Researcher: Which surface of the bacterial transcription elongation factor GreA does this nanobody cover?

The target sequence is: MSDKTYLTKGGYNKLKDELDDLKTNVRQQVLEKITEAKSHGDLSENAEYEAAKEEQAQVESRISTLERVLSTATILDEKDIKTDKVYILTTVLLKDLDRDEEVEYTLVSSEEADSENGKISVKSPIGKNLLGKSVGEIVEIKVPKGIMRYEVLNIKVK

The starting binder is: EVQLVESGGGLVQPGGSLRLSCAASGFLFYRAAMYWVRQAPGKGLEWVSEIGGRKGSAKYADSVEGRFTISRDNAKNTLYLQMNSLRPEDTAVYYCAKGDDGGIPGPIEKLSRGQGTLVTVSS

This is the structural model for those sequences.
Amino acid sequence: MSDKTYLTKGGYNKLKDELDDLKTNVRQQVLEKITEAKSHGDLSENAEYEAAKEEQAQVESRISTLERVLSTATILDEKDIKTDKVYILTTVLLKDLDRDEEVEYTLVSSEEADSENGKISVKSPIGKNLLGKSVGEIVEIKVPKGIMRYEVLNIKVK
Amino acid sequence: EVQLVESGGGLVQPGGSLRLSCAASGFLFYRAAMYWVRQAPGKGLEWVSEIGGRKGSAKYADSVEGRFTISRDNAKNTLYLQMNSLRPEDTAVYYCAKGDDGGIPGPIEKLSRGQGTLVTVSS
Repeated sequence: MSDKTYLTKGGYNKLKDELDDLKTNVRQQVLEKITEAKSHGDLSENAEYEAAKEEQAQVESRISTLERVLSTATILDEKDIKTDKVYILTTVLLKDLDRDEEVEYTLVSSEEADSENGKISVKSPIGKNLLGKSVGEIVEIKVPKGIMRYEVLNIKVK
Repeated sequence: EVQLVESGGGLVQPGGSLRLSCAASGFLFYRAAMYWVRQAPGKGLEWVSEIGGRKGSAKYADSVEGRFTISRDNAKNTLYLQMNSLRPEDTAVYYCAKGDDGGIPGPIEKLSRGQGTLVTVSS
């Protein structure tokens, strides 16, 4: 099955830090928002209260997901990750052929995805198209913006 | 389940301004990249703007850059589009859309999006 979560030790530690922060800080912050919203008196018309409850549900859902992932993840040693092709946990340097710009992505499990920090899921459209590619190959990906064309310049492990 | 509800559309004169809002629920808003896309009469969907989740990095189509501003309020799970200096060419149904947590999403047609809000720019 291709649904296993793979992490480096660094990836594991980052998710554990997020989980700890959710449990020790964020959860309490949301409780304080709920309490403050209640102090306004009329809960039946209190959009602030409803938003805080929705946020609470989202926080608890993320906590549950992270607990499951951290208890079941397979930890891969960086030394054992090959770079002859694009694999999960490899970092790929790409050339955007339409903009003549370079971009770097690290392929990760969906739970570790963080597109603003260059971590993309192997199950995402770009991740799927990059898996198995070698240096020099060109991929085309449809994204909301249009068609993006990338050339694989380098594959490494960070 | 993902829910996206757009509002704030209406009729406006050329050169005018509108602010669109999108109320989001059913997912971790702060982690999701969010999008505004639009569909002019008789045309396909067009990407307008996107904003990253945690850091809020914004990007714009060339046709709207400098006139539109995308923003988000993660505490209120709300996405905004401030549209200034509106032109007749901006007339469209505007949709709020959600990217996935896994990176750059696929084709524009497959984004989870709301029902849209109509913006008409006309004399």

Modeller: CDR1 lies against GreA's helices, CDR2 follows the loop around target Glu116, and CDR3 covers a largely nonpolar patch running from target Tyr105 and Ile126 to Pro144. Structures and effects are computed rather than measured, with each effect reflecting how a prediction model rates the interface. Numbering is sequential along each chain, and substitutions are always in the binder.

Researcher: The first step puts serine in place of Pro107, which rests against target Lys142. Is it worth pursuing?

Modeller: Not for binding, which is predicted to be about the same. Serine keeps that contact, suggesting the ring is dispensable, and binder Asn77 gains a hydrogen bond to target Glu55. The start remains our working design, the one each step builds on and is compared with.

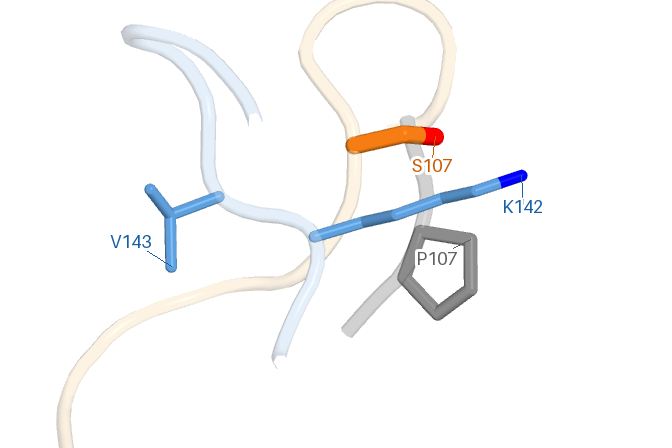
Serine in place of Pro107 beside target Lys142 and Val143, with the old side chain gray, the new orange and the target blue. The close-ups each come from a single predicted structure, whose polar contacts are dashed; some don't hold up in repeat predictions, and the text doesn't count them.

Researcher: Take threonine in place of Phe27, which grazes target Gln58, with isoleucine in place of Arg54, whose backbone hydrogen-bonds to target Glu116. Should they be avoided?

Modeller: Yes, predicted binding drops. No reliable pose emerges, and neither substitution can be blamed alone.

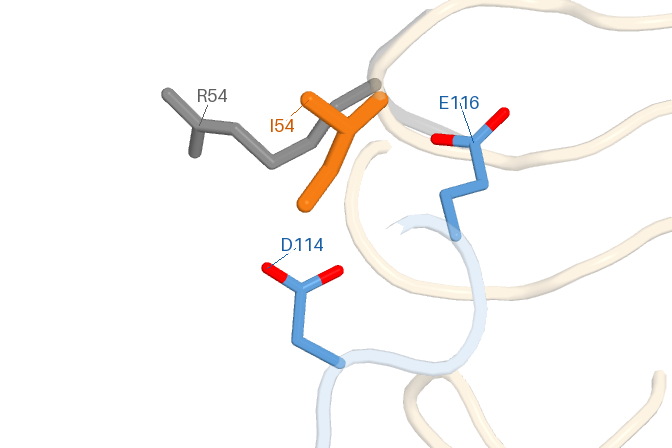
Isoleucine in place of Arg54, overlaid on the earlier pose near target Asp114 and Glu116.

Researcher: Binder Tyr35 lies against target Pro144, while binder Gly106 skims that loop and target Pro125. What is expected of aspartate in place of Tyr35 with isoleucine in place of Gly106?

Modeller: They are expected to diminish binding. The pose is uncertain; charge beside a nonpolar patch or crowding in CDR3 could be responsible.

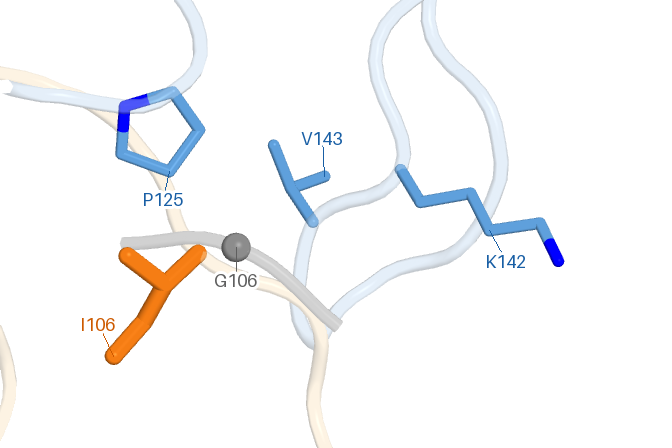
Isoleucine in place of Gly106, overlaid on the earlier pose near target Pro125, Lys142 and Val143.

Researcher: Is glutamate in place of Asp101, which just brushes target Ala113, worth pursuing?

Modeller: Yes, it is predicted to bind better, and it joins the working design. Glutamate also only brushes Ala113, but binder Gly53 gains a backbone hydrogen bond to target Glu116, so the benefit may be indirect.

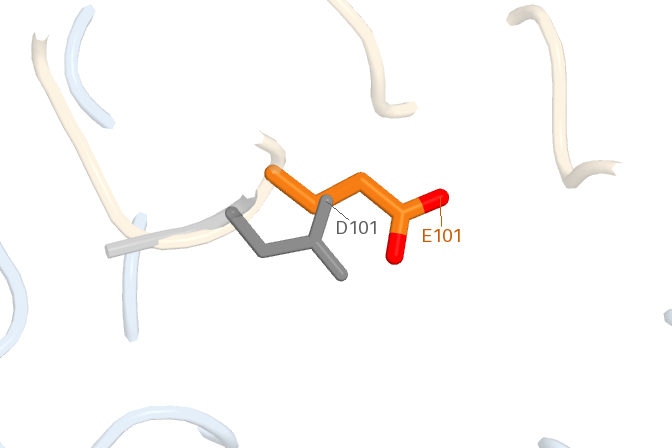
Glutamate in place of Asp101, with no target residue close enough to draw.

Researcher: Binder Gly26 sits at the fringe of target Glu54 and Gln58. Should valine in its place be avoided?

Modeller: Yes, modelled binding falls, with no dependable pose. The loop may need a backbone shape that glycine adopts more easily.

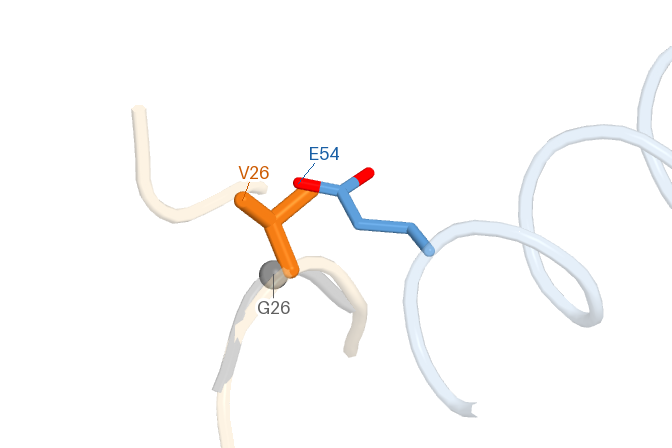
Valine in place of Gly26, overlaid on the earlier pose near target Glu54.

Researcher: What is the expected effect of threonine in place of Gly102, which hydrogen-bonds backbone to backbone with target Ser121?

Modeller: Weaker binding is expected. The new contacts are uncertain, but such closely paired backbones may leave little room for a side chain.

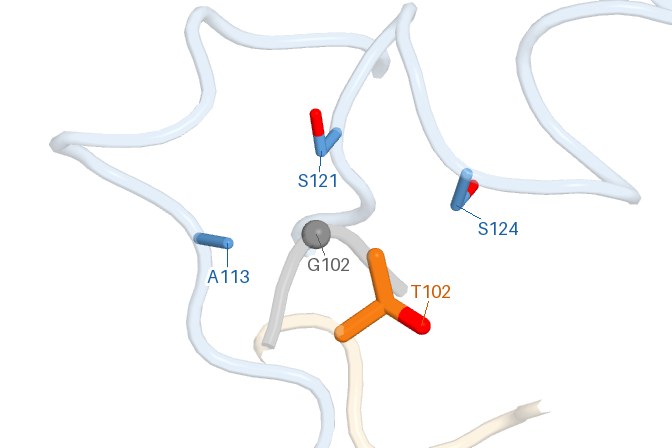
Threonine in place of Gly102, near target Ala113, Ser121 and Ser124.

Researcher: Is glutamine in place of Phe27 worth pursuing, given the ring's marginal contact with target Gln58?

Modeller: No, it is predicted to bind worse, and cannot be placed with confidence. The ring may support CDR1's own fold, which a polar side chain might do less well.

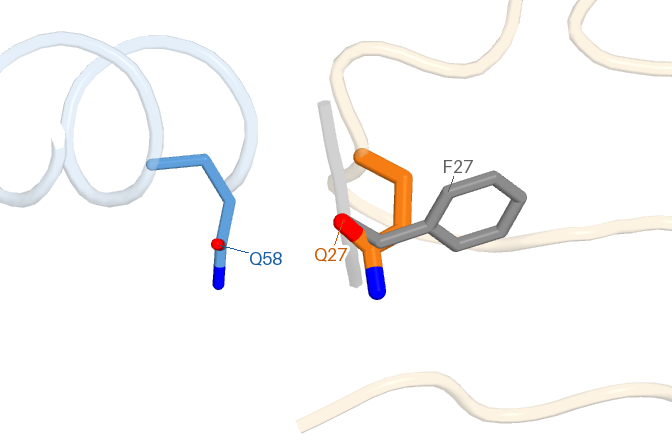
Glutamine in place of Phe27, near target Gln58.

Researcher: Binder Lys55 leans on target Glu116, bonds to it through the backbone and hydrogen-bonds to target Asn117. Binder Ile108 meets target Pro144. Should I avoid serine in place of Lys55 with valine in place of Ile108?

Modeller: Yes, predicted binding drops sharply, leaving no trustworthy pose. Both side chains get shorter and may lose their reach, though their effects cannot be separated.

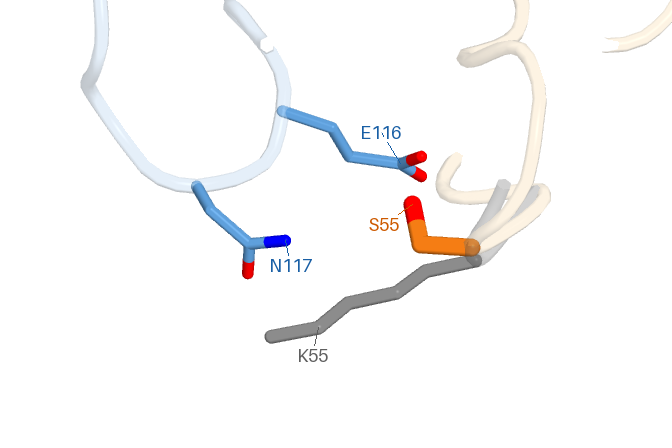
Serine in place of Lys55, overlaid on the earlier pose near target Glu116 and Asn117.

Researcher: What should I expect from phenylalanine in place of Ala32, which has no consistent target contact?

Modeller: It is expected to enhance binding, and the working design takes it on. Phenylalanine makes no lasting contact either, so the contacts don't explain the gain.

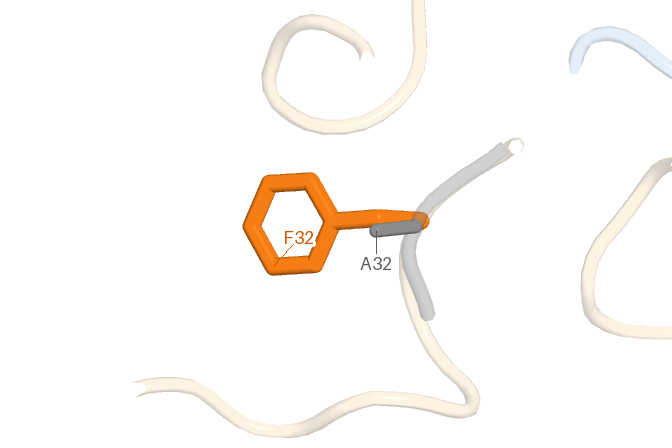
Phenylalanine in place of Ala32, with no target residue close enough to draw.

Researcher: Binder Leu28 nestles against target Gln58 and Arg62. Is threonine in its place worth pursuing?

Modeller: No, computed binding is worse. Threonine only grazes Gln58, and binder Ser57 stops resting on target Glu116. Leucine's longer nonpolar side chain probably covers the helix better.

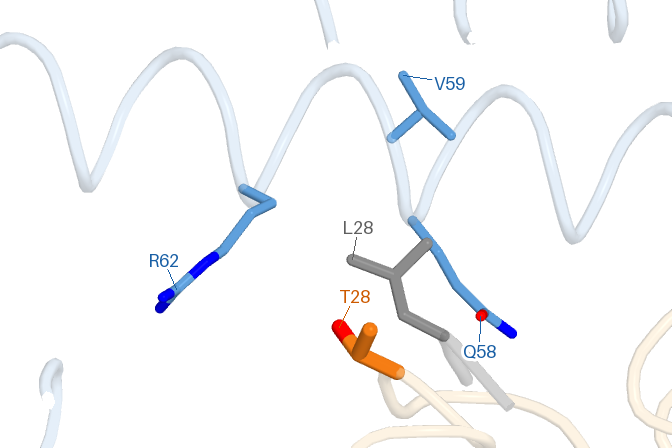
Threonine in place of Leu28, near target Gln58, Val59 and Arg62.

Researcher: Consider serine in place of Tyr35, the ring against target Pro144, with methionine in place of Arg54, whose backbone bonds to target Glu116. Is that a pair to avoid?

Modeller: Yes, modelled binding falls steeply, and the pose is unresolved. Losing the ring against proline is a plausible cause, but this step doesn't isolate it.

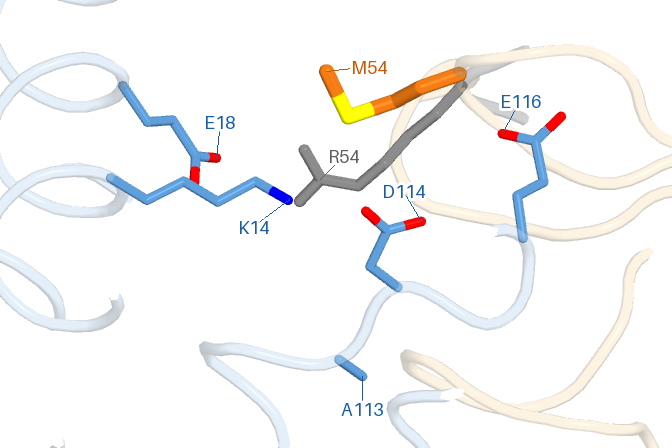
Methionine in place of Arg54, near target Glu18, Asp114 and Glu116.

Researcher: Binder Arg31 touches target Arg62 despite their like charges, and binder Ile104 sits against target Tyr105, Ile126 and Val143. What would proline in place of Arg31 with tryptophan in place of Ile104 do?

Modeller: They are expected to diminish binding. Tryptophan keeps those partners and adds target Met148, but proline has no stable contact, and binder Leu28 loses target Gln58. Proline may distort CDR1, or tryptophan may be too bulky.

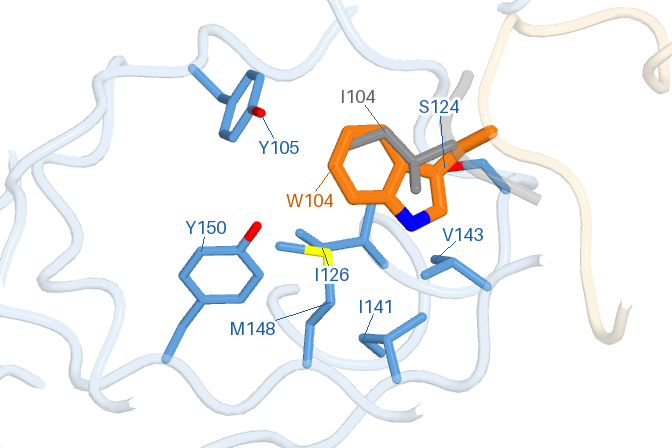
Tryptophan in place of Ile104, near target Tyr105, Ile126, Val143 and Met148.

Researcher: Is arginine in place of Gly56, another backbone partner of target Glu116, worth pursuing?

Modeller: No, it is predicted to bind worse. Its backbone bond survives and binder Glu1 gains one to target Glu54, but binder Ser57 loses its hydrogen bonds and packing with Glu116. The added side chain probably disturbs the turn.

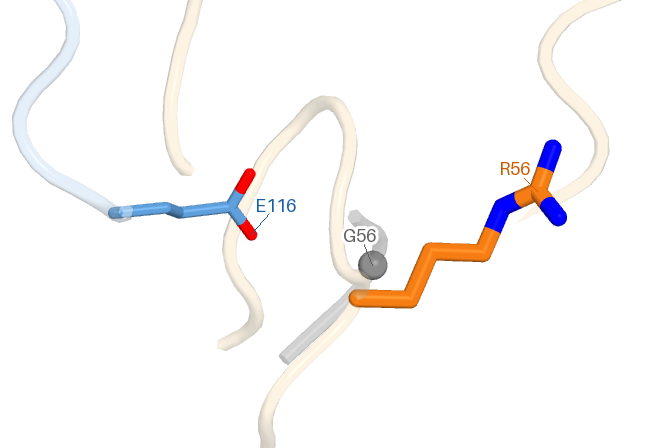
Arginine in place of Gly56, near target Glu116.

Researcher: Should I avoid histidine in place of Tyr30, which hydrogen-bonds to target Glu18, combined with valine in place of Ile104, on target Tyr105, Ile126 and Val143?

Modeller: Yes, predicted binding drops. Histidine holds no steady contact, valine loses Tyr105, and binder Ser57 no longer rests on target Glu116. Either smaller side chain may fall short of its partner.

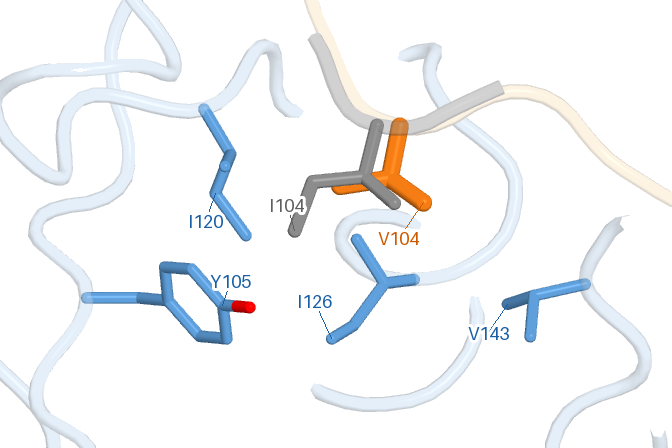
Valine in place of Ile104, near target Tyr105, Ile120, Ile126 and Val143.

Researcher: In the current working design, Gly102 only skirts target Ala113, Ile120 and Ser121. What is expected of tryptophan in its place?

Modeller: Much weaker binding is expected. Tryptophan makes the backbone bond with target Ser121 and presses against it, Lys123 and Ser124, so the contacts don't explain the loss. As with threonine, accommodating a side chain may strain the loop.

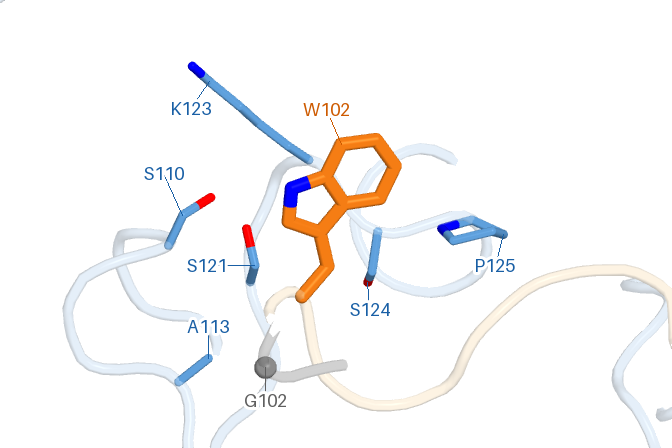
Tryptophan in place of Gly102, near target Ser121, Lys123 and Ser124.

Researcher: Binder Glu101 now lightly touches target Arg62 and Ser110. Is tyrosine in its place worth pursuing?

Modeller: No, it is predicted to bind far worse. Yet tyrosine hydrogen-bonds to Arg62 and the backbone of Ser110, and lies against the latter. Negative charge near that arginine, which aspartate also offers, may matter more than added contacts.

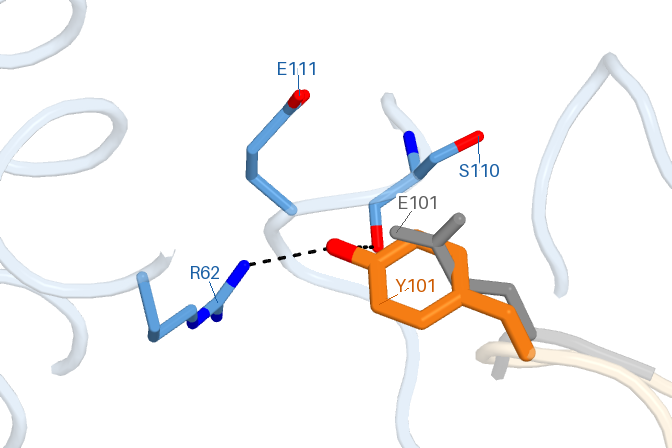
Tyrosine in place of Glu101, near target Arg62, Ser110 and Glu111.

Researcher: Should phenylalanine in place of Gly26, at the edge of target Glu54 and Gln58, be avoided?

Modeller: Yes, computed binding declines, although the ring settles against Glu54. Together with valine's result, that suggests glycine's backbone freedom matters here.

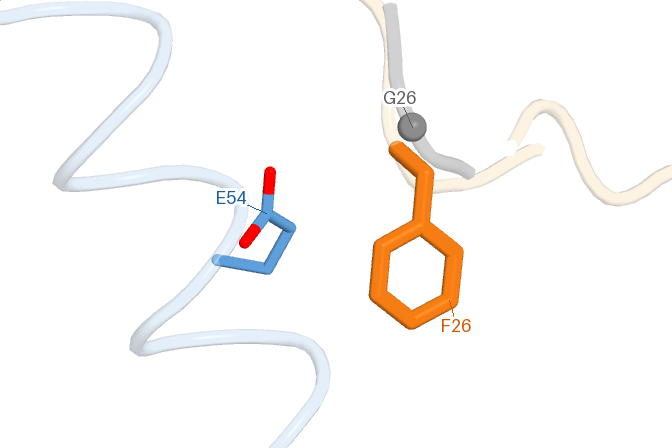
Phenylalanine in place of Gly26, near target Glu54.

Researcher: Binder Ala33 has no regular target partner, and binder Arg54 bonds through its backbone to target Glu116. What is expected of aspartate in place of Ala33 with lysine in place of Arg54?

Modeller: They are expected to enhance binding greatly, and both enter the working design. Aspartate hydrogen-bonds to target Ser115, though it sits near the like-charged Glu116. Lysine keeps the backbone bond and lies against target Asp114, forming a salt bridge. These polar pairings probably secure the loop, but neither substitution can take sole credit.

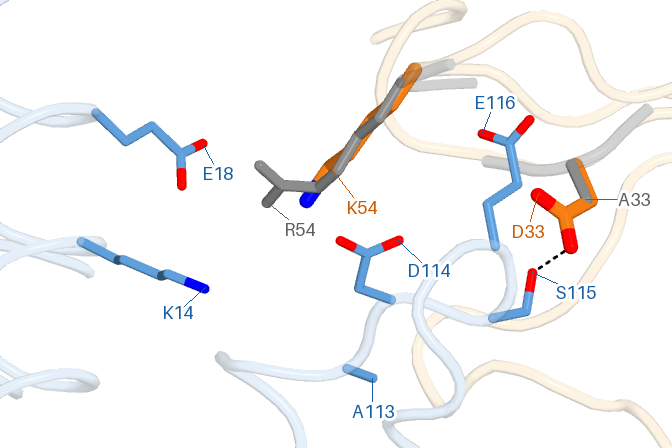
Lysine in place of Arg54 and aspartate in place of Ala33, near target Asp114, Ser115 and Glu116.

Researcher: Which design ranks best overall?

Modeller: The one carrying Phe32, Asp33, Lys54 and Glu101. Its interface is confidently modelled, and its predicted binding is far better than the start's.

Its sequence is: EVQLVESGGGLVQPGGSLRLSCAASGFLFYRFDMYWVRQAPGKGLEWVSEIGGKKGSAKYADSVEGRFTISRDNAKNTLYLQMNSLRPEDTAVYYCAKGDEGGIPGPIEKLSRGQGTLVTVSS

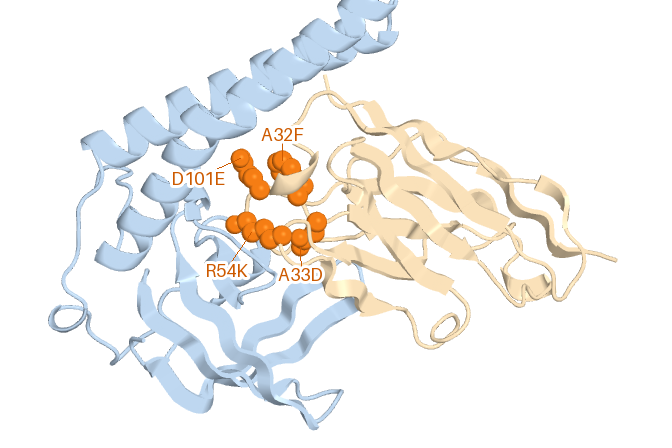
The whole final complex, with the target pale blue, the binder pale orange and side chains that differ from the start as orange spheres.

Researcher: What does this target want from a binder?

Modeller: The predictions favor a CDR2 turn, binder positions 53 to 57, that offers backbone hydrogen bonds to target Glu116, with Gly56 retained and Lys55 reaching target Asn117. Beside it, they favor binder Asp33 and Lys54 together, supplying a hydrogen-bond partner for target Ser115 and a positive charge for target Asp114.

On the nonpolar patch, they favor hydrophobic cover: binder Ile104 against target Tyr105, Ile120, Ile126 and Val143, and binder Tyr35, Trp47, Pro105, Ile108 and Leu111 around target Pro144. Elsewhere in the binder, they prefer Leu28 against the helix, glutamate at 101, and phenylalanine at 27 and 32, though those rings make little or no target contact.

They disfavor the side chains tried in place of binder Gly26, Gly56 and Gly102, and the variants that shorten its packing residues. Extra contacts alone are a poor guide, since large aromatics at 101 and 102 touch more of GreA yet are predicted to bind far worse.